Interviewer: The target is a DUF3572 family protein from Alphaproteobacteria: MVSSFCAYSLIFFQGLISRMTQGSIKNSDEAETLALEVLQFVLADEVLQGRFMSITGITPIDFRQAVHEKEFLGGVLDFLLGNETDLLKFCEEYQIDPEQPSIARRLLPGYTNSD

The starting binder is a nanobody, numbered sequentially along its chain: QVQLVESGGGLVQAGGSLRLSCAASGNIPALYEMGWYRQTPGSQRELVATIMIFGDSSAGNTNYVDSVKGRFTISGDNAKNTVYLQMSSLKPEDTAVYYCNLEPIIKLPGSDYNYWGQGTQVTVSS

Backbone model:
Amino acid sequence: MVSSFCAYSLIFFQGLISRMTQGSIKNSDEAETLALEVLQFVLADEVLQGRFMSITGITPIDFRQAVHEKEFLGGVLDFLLGNETDLLKFCEEYQIDPEQPSIARRLLPGYTNSD
Amino acid sequence: QVQLVESGGGLVQAGGSLRLSCAASGNIPALYEMGWYRQTPGSQRELVATIMIFGDSSAGNTNYVDSVKGRFTISGDNAKNTVYLQMSSLKPEDTAVYYCNLEPIIKLPGSDYNYWGQGTQVTVSS
Repeated sequence: MVSSFCAYSLIFFQGLISRMTQGSIKNSDEAETLALEVLQFVLADEVLQGRFMSITGITPIDFRQAVHEKEFLGGVLDFLLGNETDLLKFCEEYQIDPEQPSIARRLLPGYTNSD
Repeated sequence: QVQLVESGGGLVQAGGSLRLSCAASGNIPALYEMGWYRQTPGSQRELVATIMIFGDSSAGNTNYVDSVKGRFTISGDNAKNTVYLQMSSLKPEDTAVYYCNLEPIIKLPGSDYNYWGQGTQVTVSS
């Protein structure tokens, strides 16, 4: 049986198309929203979830507070940006320009311009 | 959307037991809290028990109102997207409509922040 997500997405995305056609991420609130979408993507995949928890040391109990912390959300974007395969998969699944996660990262604390 | 369906309520004598079930369906988030609240006529809905659900992992943090500690146990079956409330040593003051709740931990614009079931009546006779 094929994934219900793929078969369902054409009809469901008609209701979401207005959000997906908005321009570039412009402020920290929009960056936080993207980071939350990334977190949801990561936690829905057992392999990504395991890697994220291992690298960050976060436990499930910690998430209730962490999802409100802009520095944590910046770290979620760092996790995605650190693996090109995951980045491209996220952007394809969520229909987001691959430049947007890096743009969003710069709008959240903890970003360094050293490179 | 998420839909919640409670079952398992009914009439029971004091000292008895009931097991409530709440089945979640629809677009279930990866990280959420489910719980049971109860309400008597003329009162606000009060928390009974909550459990945090994280992907396919077993339940994490549980929380109970003091009046049910040691008597009620909340548990989850993530494979069935179902939460249970095992109620033991029931008292007449436990009589109420019990509501299932699901609260996503990740809150996205345009989504509901809380989902509620229709409620199930629990009546404890003395």

Where do they meet?

Designer: On a mostly helical target surface, where hydrophobic Leu36, Leu43, Met53, Pro60 and Phe63 lie among polar Gln40, Glu46, Gln49 and Arg64. All structures and outcomes here are computed, not measured.

Interviewer: Take valine in place of binder Ser57, which has no steady contact, and isoleucine in place of Pro109, which rests on target Thr33. Do they gain affinity?

Designer: No, predicted affinity falls. Val57 finds no partner and Ile109 only grazes Thr33. Proline's ring may hold CDR3 against the target, though either edit could be responsible.

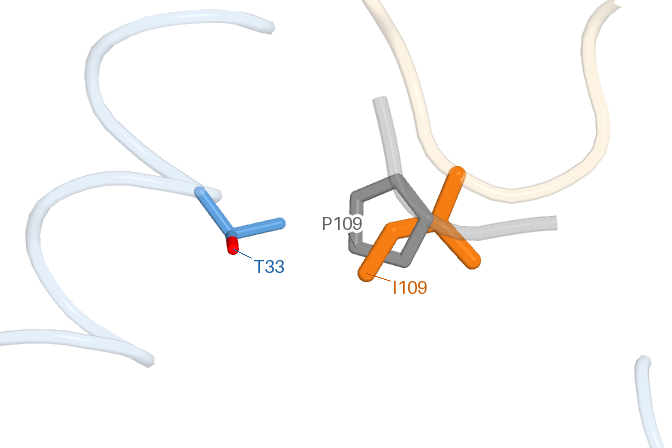
Isoleucine in place of Pro109 near target Thr33, with the old side chain gray, the new one orange and target residues blue. The close-ups each come from a single predicted structure, whose polar contacts are dashed; the description keeps to bonds found in a majority of the models.

Interviewer: Were the binder to carry tyrosine in place of Gly55, which grazes target Gln49, and aspartate in place of the noncontacting Ser58, how would it fare?

Designer: Likely on par with the incumbent, so the starting design stays. Tyr55 only brushes target Leu43, Ala44, Glu46 and Gln49, and Asp58 engages nothing.

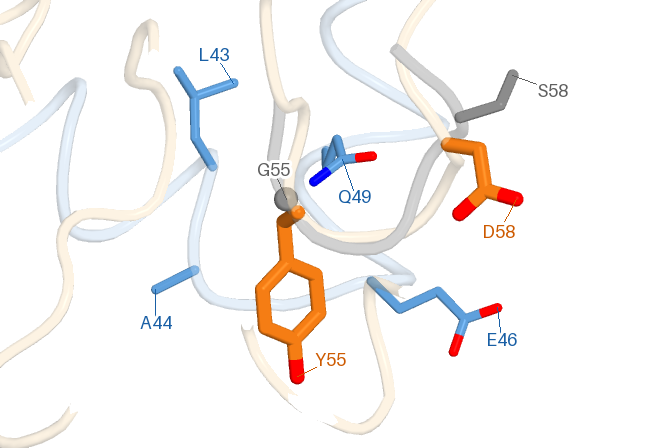
Tyrosine in place of Gly55 and aspartate in place of Ser58, with target Leu43, Ala44, Glu46 and Gln49.

Interviewer: Binder Ala30 sits against target Leu43, and Ile105 against Arg64 and Val67. Do tyrosine in place of Ala30 and leucine in place of Ile105 help or hurt?

Designer: They hurt, in the prediction. Tyr30 hardly reaches Leu43, Leu105 trades Val67 for Phe63, and binder Glu103 loses its salt bridge to Arg64. The altered shapes may unsettle the neighboring charge pair.

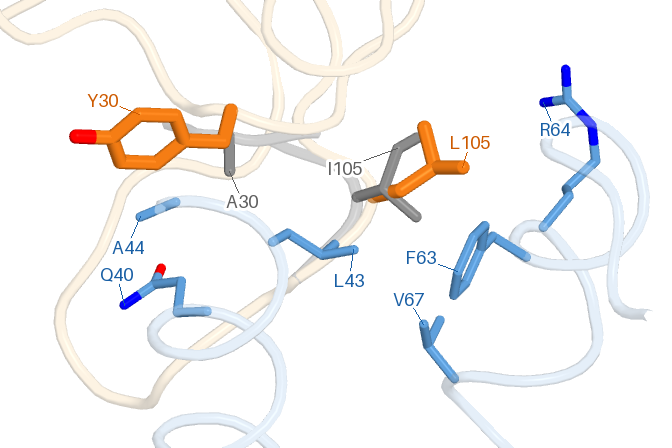
Leucine in place of Ile105 and tyrosine in place of Ala30, with target Leu43, Phe63, Arg64 and Val67.

Interviewer: Consider threonine in place of binder Glu33, phenylalanine in place of Asp56, valine in place of Ile106 and tyrosine in place of Leu108. On the target, Glu33 pairs with Arg64, Asp56 lies near like-charged Glu46, Ile106 touches Leu36, Leu39 and Gln40, and Leu108 touches Leu36 and Glu37. Where does this variant land?

Designer: Far below the incumbent, as modelled. Phe56 packs against Ala44, Asp45 and Glu46, and Tyr108 hydrogen-bonds to Glu37 but leaves Leu36. Val106 loses Leu39. Binder Thr33 only hydrogen-bonds to Arg64, and Glu103's bridge goes too. Losing both salt bridges plausibly outweighs the new contacts.

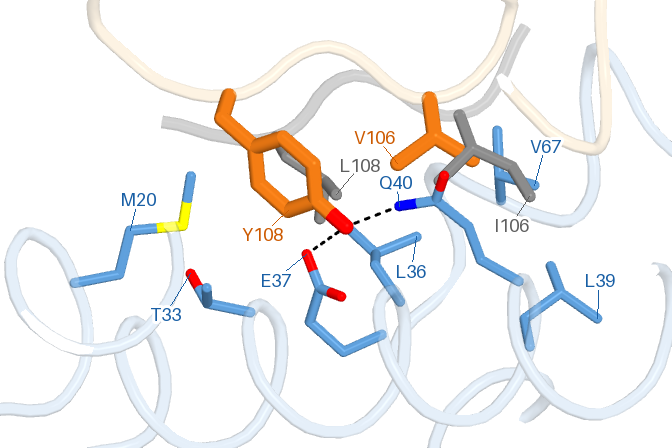
Valine in place of Ile106 and tyrosine in place of Leu108, with target Leu36, Glu37, Leu39 and Gln40.

Interviewer: Binder Phe54 nestles among target Leu43, Gln49, Met53, Pro60 and Phe63. With tryptophan in place of Phe54, glutamate in place of Asp56, serine in place of Ile105 and glutamine in place of Leu108, will binding be worse?

Designer: Yes, far worse is the prediction, and no reliable binding arrangement emerges. Tryptophan may crowd that pocket, while the CDR3 edits remove hydrophobic surface.

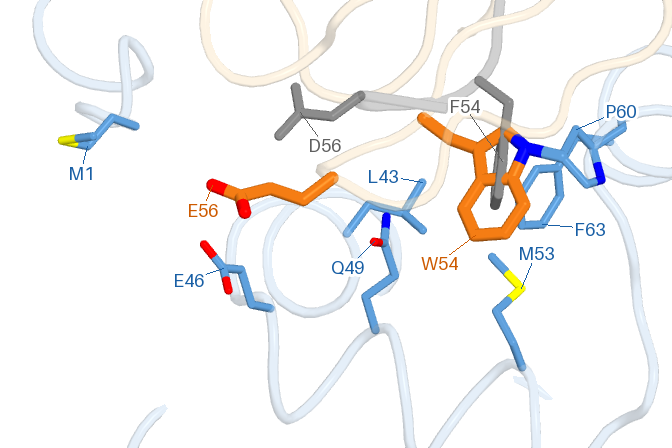
Tryptophan in place of Phe54 and glutamate in place of Asp56, with target Leu43, Glu46, Met53 and Phe63.

Interviewer: Binder Leu31 touches target Leu43 and Phe63. Is valine in place of Leu31 expected to increase affinity, alongside methionine in place of Phe54, tyrosine in place of Leu108 and leucine in place of Pro109?

Designer: No, a decrease is expected. Tyr108 retains Leu36 and Glu37, but Val31 loses Phe63, Met54 loses Leu43 and Gln49, and Leu109 leaves target Thr33. Thinner packing is the likely cost.

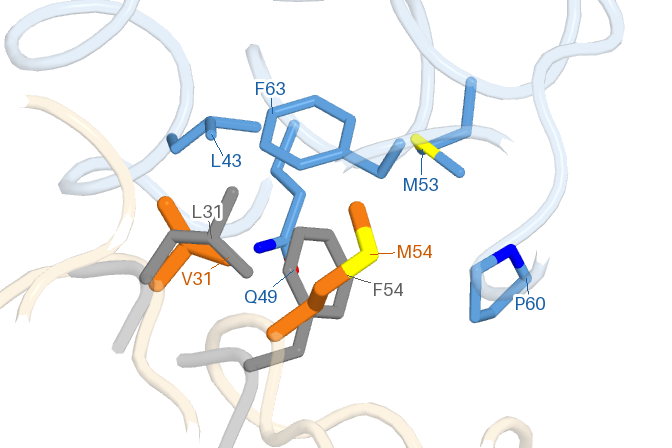
Methionine in place of Phe54 and valine in place of Leu31, with target Leu43, Met53, Pro60 and Phe63.

Interviewer: Binder Met52 leans on target Pro60, beside Phe54's pocket. Do leucine in place of Met52 and leucine in place of Phe54 gain affinity?

Designer: Yes, predicted affinity improves, making this the incumbent. Leu52 touches both Pro60 and target Ile61, while Leu54 keeps the pocket contacts except Phe63. Compact, branched side chains may fit better here, though neither edit is isolated.

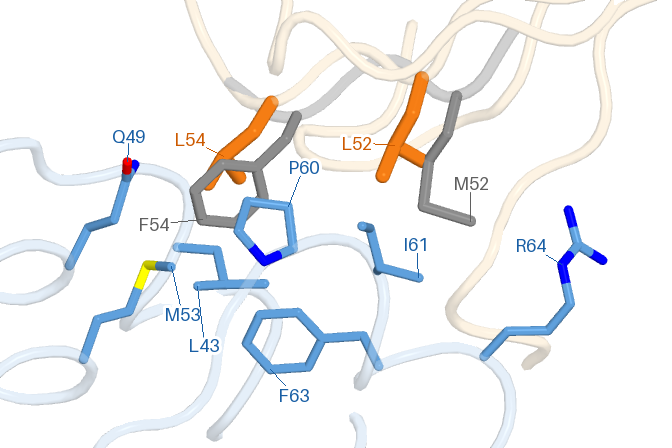
Leucine in place of both Phe54 and Met52, with target Leu43, Met53, Pro60 and Ile61.

Interviewer: Binder Pro29, Gly55 and Asp56 currently lack steady contacts, and Leu31 touches target Leu43 and Phe63. How would it fare with leucine in place of Pro29, isoleucine in place of Leu31, tyrosine in place of Gly55 and glycine in place of Asp56?

Designer: Likely better, and all four are carried forward. The binder shifts. Leu29 reaches target Ile11 and Gln40, Ile31 adds Pro60, and Gly56 skims Glu46. Tyr55 lies against Ser4, Ala44 and Glu46, with a backbone hydrogen bond to Gln49. Binder Ala30 gains another, to Gln40. Tyr55 brought no gain earlier, so it may need these neighbors.

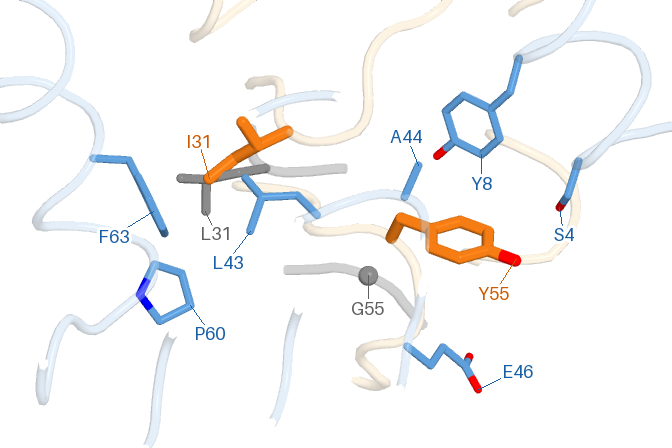
Tyrosine in place of Gly55 and isoleucine in place of Leu31, with target Ala44, Glu46, Leu43 and Phe63.

Interviewer: Binder Ser57 now grazes target Gln49, and Ser58 remains free. Do glutamine in place of Ser57 and glutamate in place of Ser58 help or hurt?

Designer: Neither, by prediction, so the incumbent stands. Gln57 hydrogen-bonds to Gln49, and Glu58 finds no partner. An exposed hydrogen bond may merely replace one with water.

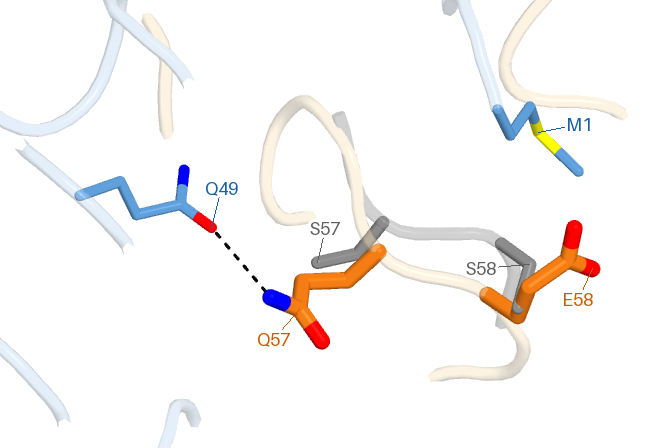
Glutamine in place of Ser57 and glutamate in place of Ser58, with target Gln49.

Interviewer: Take glutamate in place of the noncontacting binder Gly26, isoleucine in place of Leu52, phenylalanine in place of Leu54 and methionine in place of Tyr55. The last three cover the target from Ile61 across the pocket to Glu46. Where does this land?

Designer: Far below the incumbent, as computed. The binder moves, and Ile52 only skims Pro60 and Arg64. Phe54 trades Leu43 for Phe63, Met55 loses Ser4 and Ala44, and Glu26 stays free. Binder Asn61 gains hydrogen bonds to the target backbone, but Leu29 and Ala30 leave Gln40. Reshaping CDR2 may pull CDR1 away.

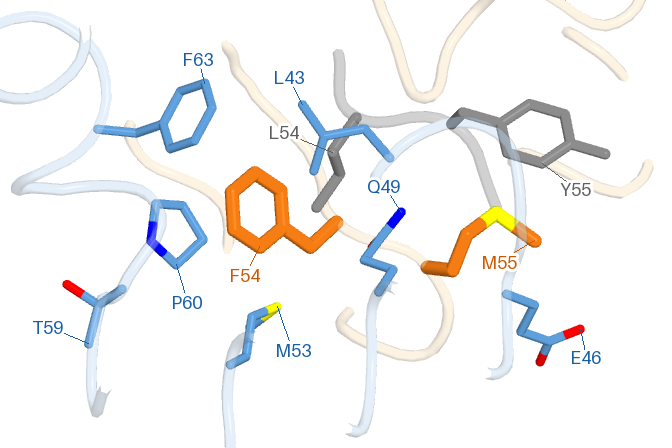
Phenylalanine in place of Leu54 and methionine in place of Tyr55, with target Leu43, Glu46, Gln49 and Phe63.

Interviewer: With leucine in place of the free Gly26 and arginine in place of the pocket's Leu54, is the binder going to bind worse?

Designer: Yes, far worse in the prediction, with no dependable placement on the target. Burying a charge among hydrophobic residues is probably costly, although losing glycine's flexibility could contribute.

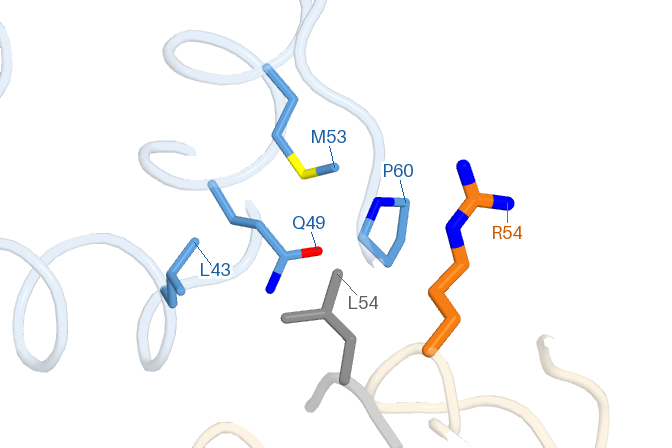
Arginine in place of Leu54, laid onto the earlier design's pose, with target Leu43, Gln49, Met53 and Pro60.

Interviewer: Is aspartate in place of that same Leu54 expected to increase affinity, together with aspartate in place of Pro104, arginine in place of Ser111 and serine in place of Tyr113, three binder residues without steady contacts?

Designer: No, a decrease is expected. Asp54 retains only target Pro60, binder Leu52 loses Ile61, and the CDR3 edits engage nothing. A short, charged side chain probably leaves the pocket unfilled.

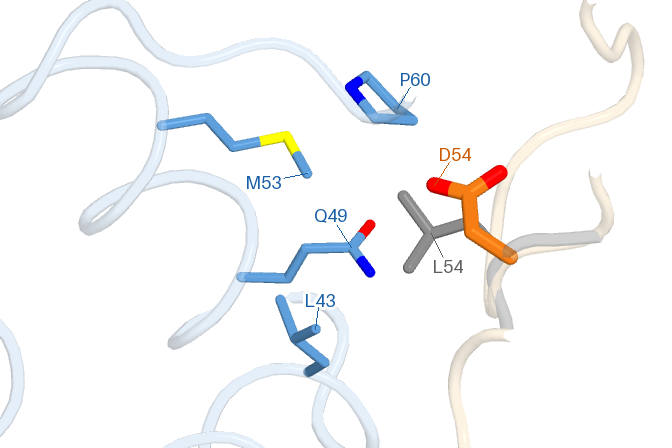
Aspartate in place of Leu54, with target Leu43, Gln49, Met53 and Pro60.

Interviewer: Consider methionine in place of binder Ile53, glutamine in place of Ser57, aspartate in place of Pro104 and serine in place of Tyr113. Only Ser57 touches the target, lightly, at Gln49. Do these gain affinity?

Designer: Yes, predicted affinity improves, and this becomes the incumbent. Gln57 hydrogen-bonds to Gln49, the others make no steady contact, and Leu52 loses target Ile61. That hydrogen bond came without a gain before, so the contacts don't explain this result.

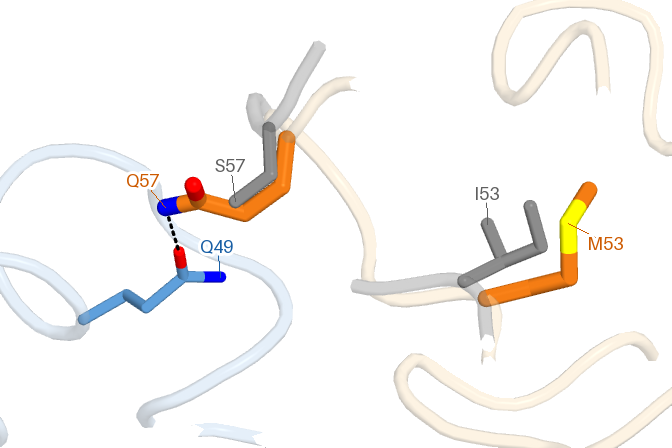
Glutamine in place of Ser57 and methionine in place of binder Ile53, with target Gln49.

Interviewer: Binder Leu29 and Ala30 hold target Gln40, Ala30 also touches Leu43 and Ala44, Leu52 touches Pro60, and Glu103 pairs with Arg64. How would it fare with proline in place of Leu29, arginine in place of Ala30, phenylalanine in place of Leu52 and leucine in place of Glu103?

Designer: Likely worse than the incumbent. Phe52 adds Ile61 and Leu108 reaches Gln40, but Pro29 and Arg30 both release Gln40. Leu103 cannot form the salt bridge, and binder Ile105 leaves Arg64. Two anchors appear to weaken together.

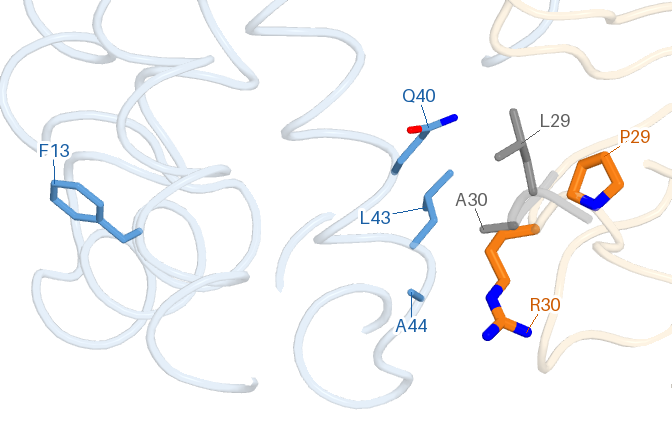
Arginine in place of Ala30 and proline in place of Leu29, with target Gln40, Leu43 and Ala44.

Interviewer: Binder Glu33 and Glu103 pair with target Arg64, Leu54 fills the pocket, and Tyr55 touches Ala44, Glu46 and Gln49. Do threonine in place of Glu33, asparagine in place of Leu54, alanine in place of Tyr55 and tryptophan in place of Glu103 help or hurt?

Designer: They hurt greatly, by prediction, leaving no trustworthy bound arrangement. Removing both acids along with CDR2's hydrophobic bulk probably leaves too little to hold on.

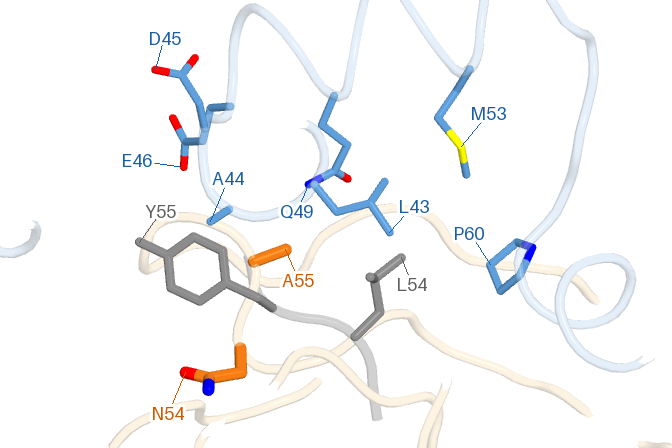
Alanine in place of Tyr55 and asparagine in place of Leu54, with target Leu43, Ala44, Glu46 and Gln49.

Interviewer: Which design comes out best overall?

Designer: The incumbent with binder Leu29, Ile31, Leu52, Met53, Leu54, Tyr55, Gly56, Gln57, Asp104 and Ser113, predicted to be far better than the start, with a confidently modelled interface: QVQLVESGGGLVQAGGSLRLSCAASGNILAIYEMGWYRQTPGSQRELVATILMLYGQSAGNTNYVDSVKGRFTISGDNAKNTVYLQMSSLKPEDTAVYYCNLEDIIKLPGSDSNYWGQGTQVTVSS

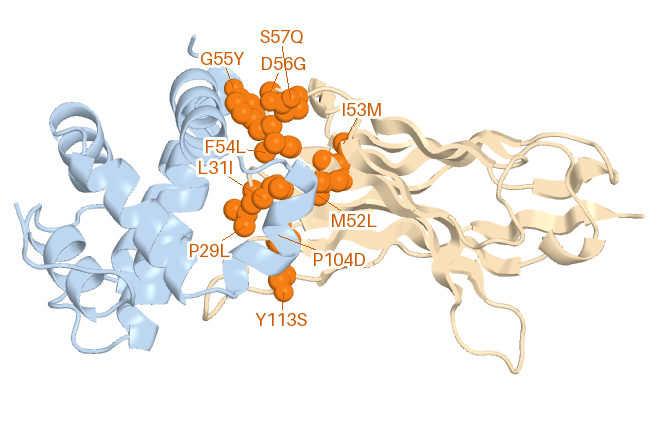
The whole final complex, with the target pale blue, the binder pale orange and side chains that differ from the start as orange spheres.

Interviewer: What does this target want from a binder?

Designer: The predictions favor leucine at binder 54, among target Leu43, Gln49, Met53 and Pro60, supported by Leu52 and Ile31. They favor glutamates at binder 33 and 103 facing Arg64, and hydrophobic Ile105, Ile106, Leu108 and Pro109 along the target's helices. At the edges, binder Leu29 and a small Ala30 hold Gln40, while Tyr55 and polar Gln57 engage Gln49.

They disfavor charged, polar or oversized residues at binder 54, bulk at 30, replacing Pro109, and giving up the Arg64 salt bridges. Since the edits all came in groups, each single-position preference remains an inference.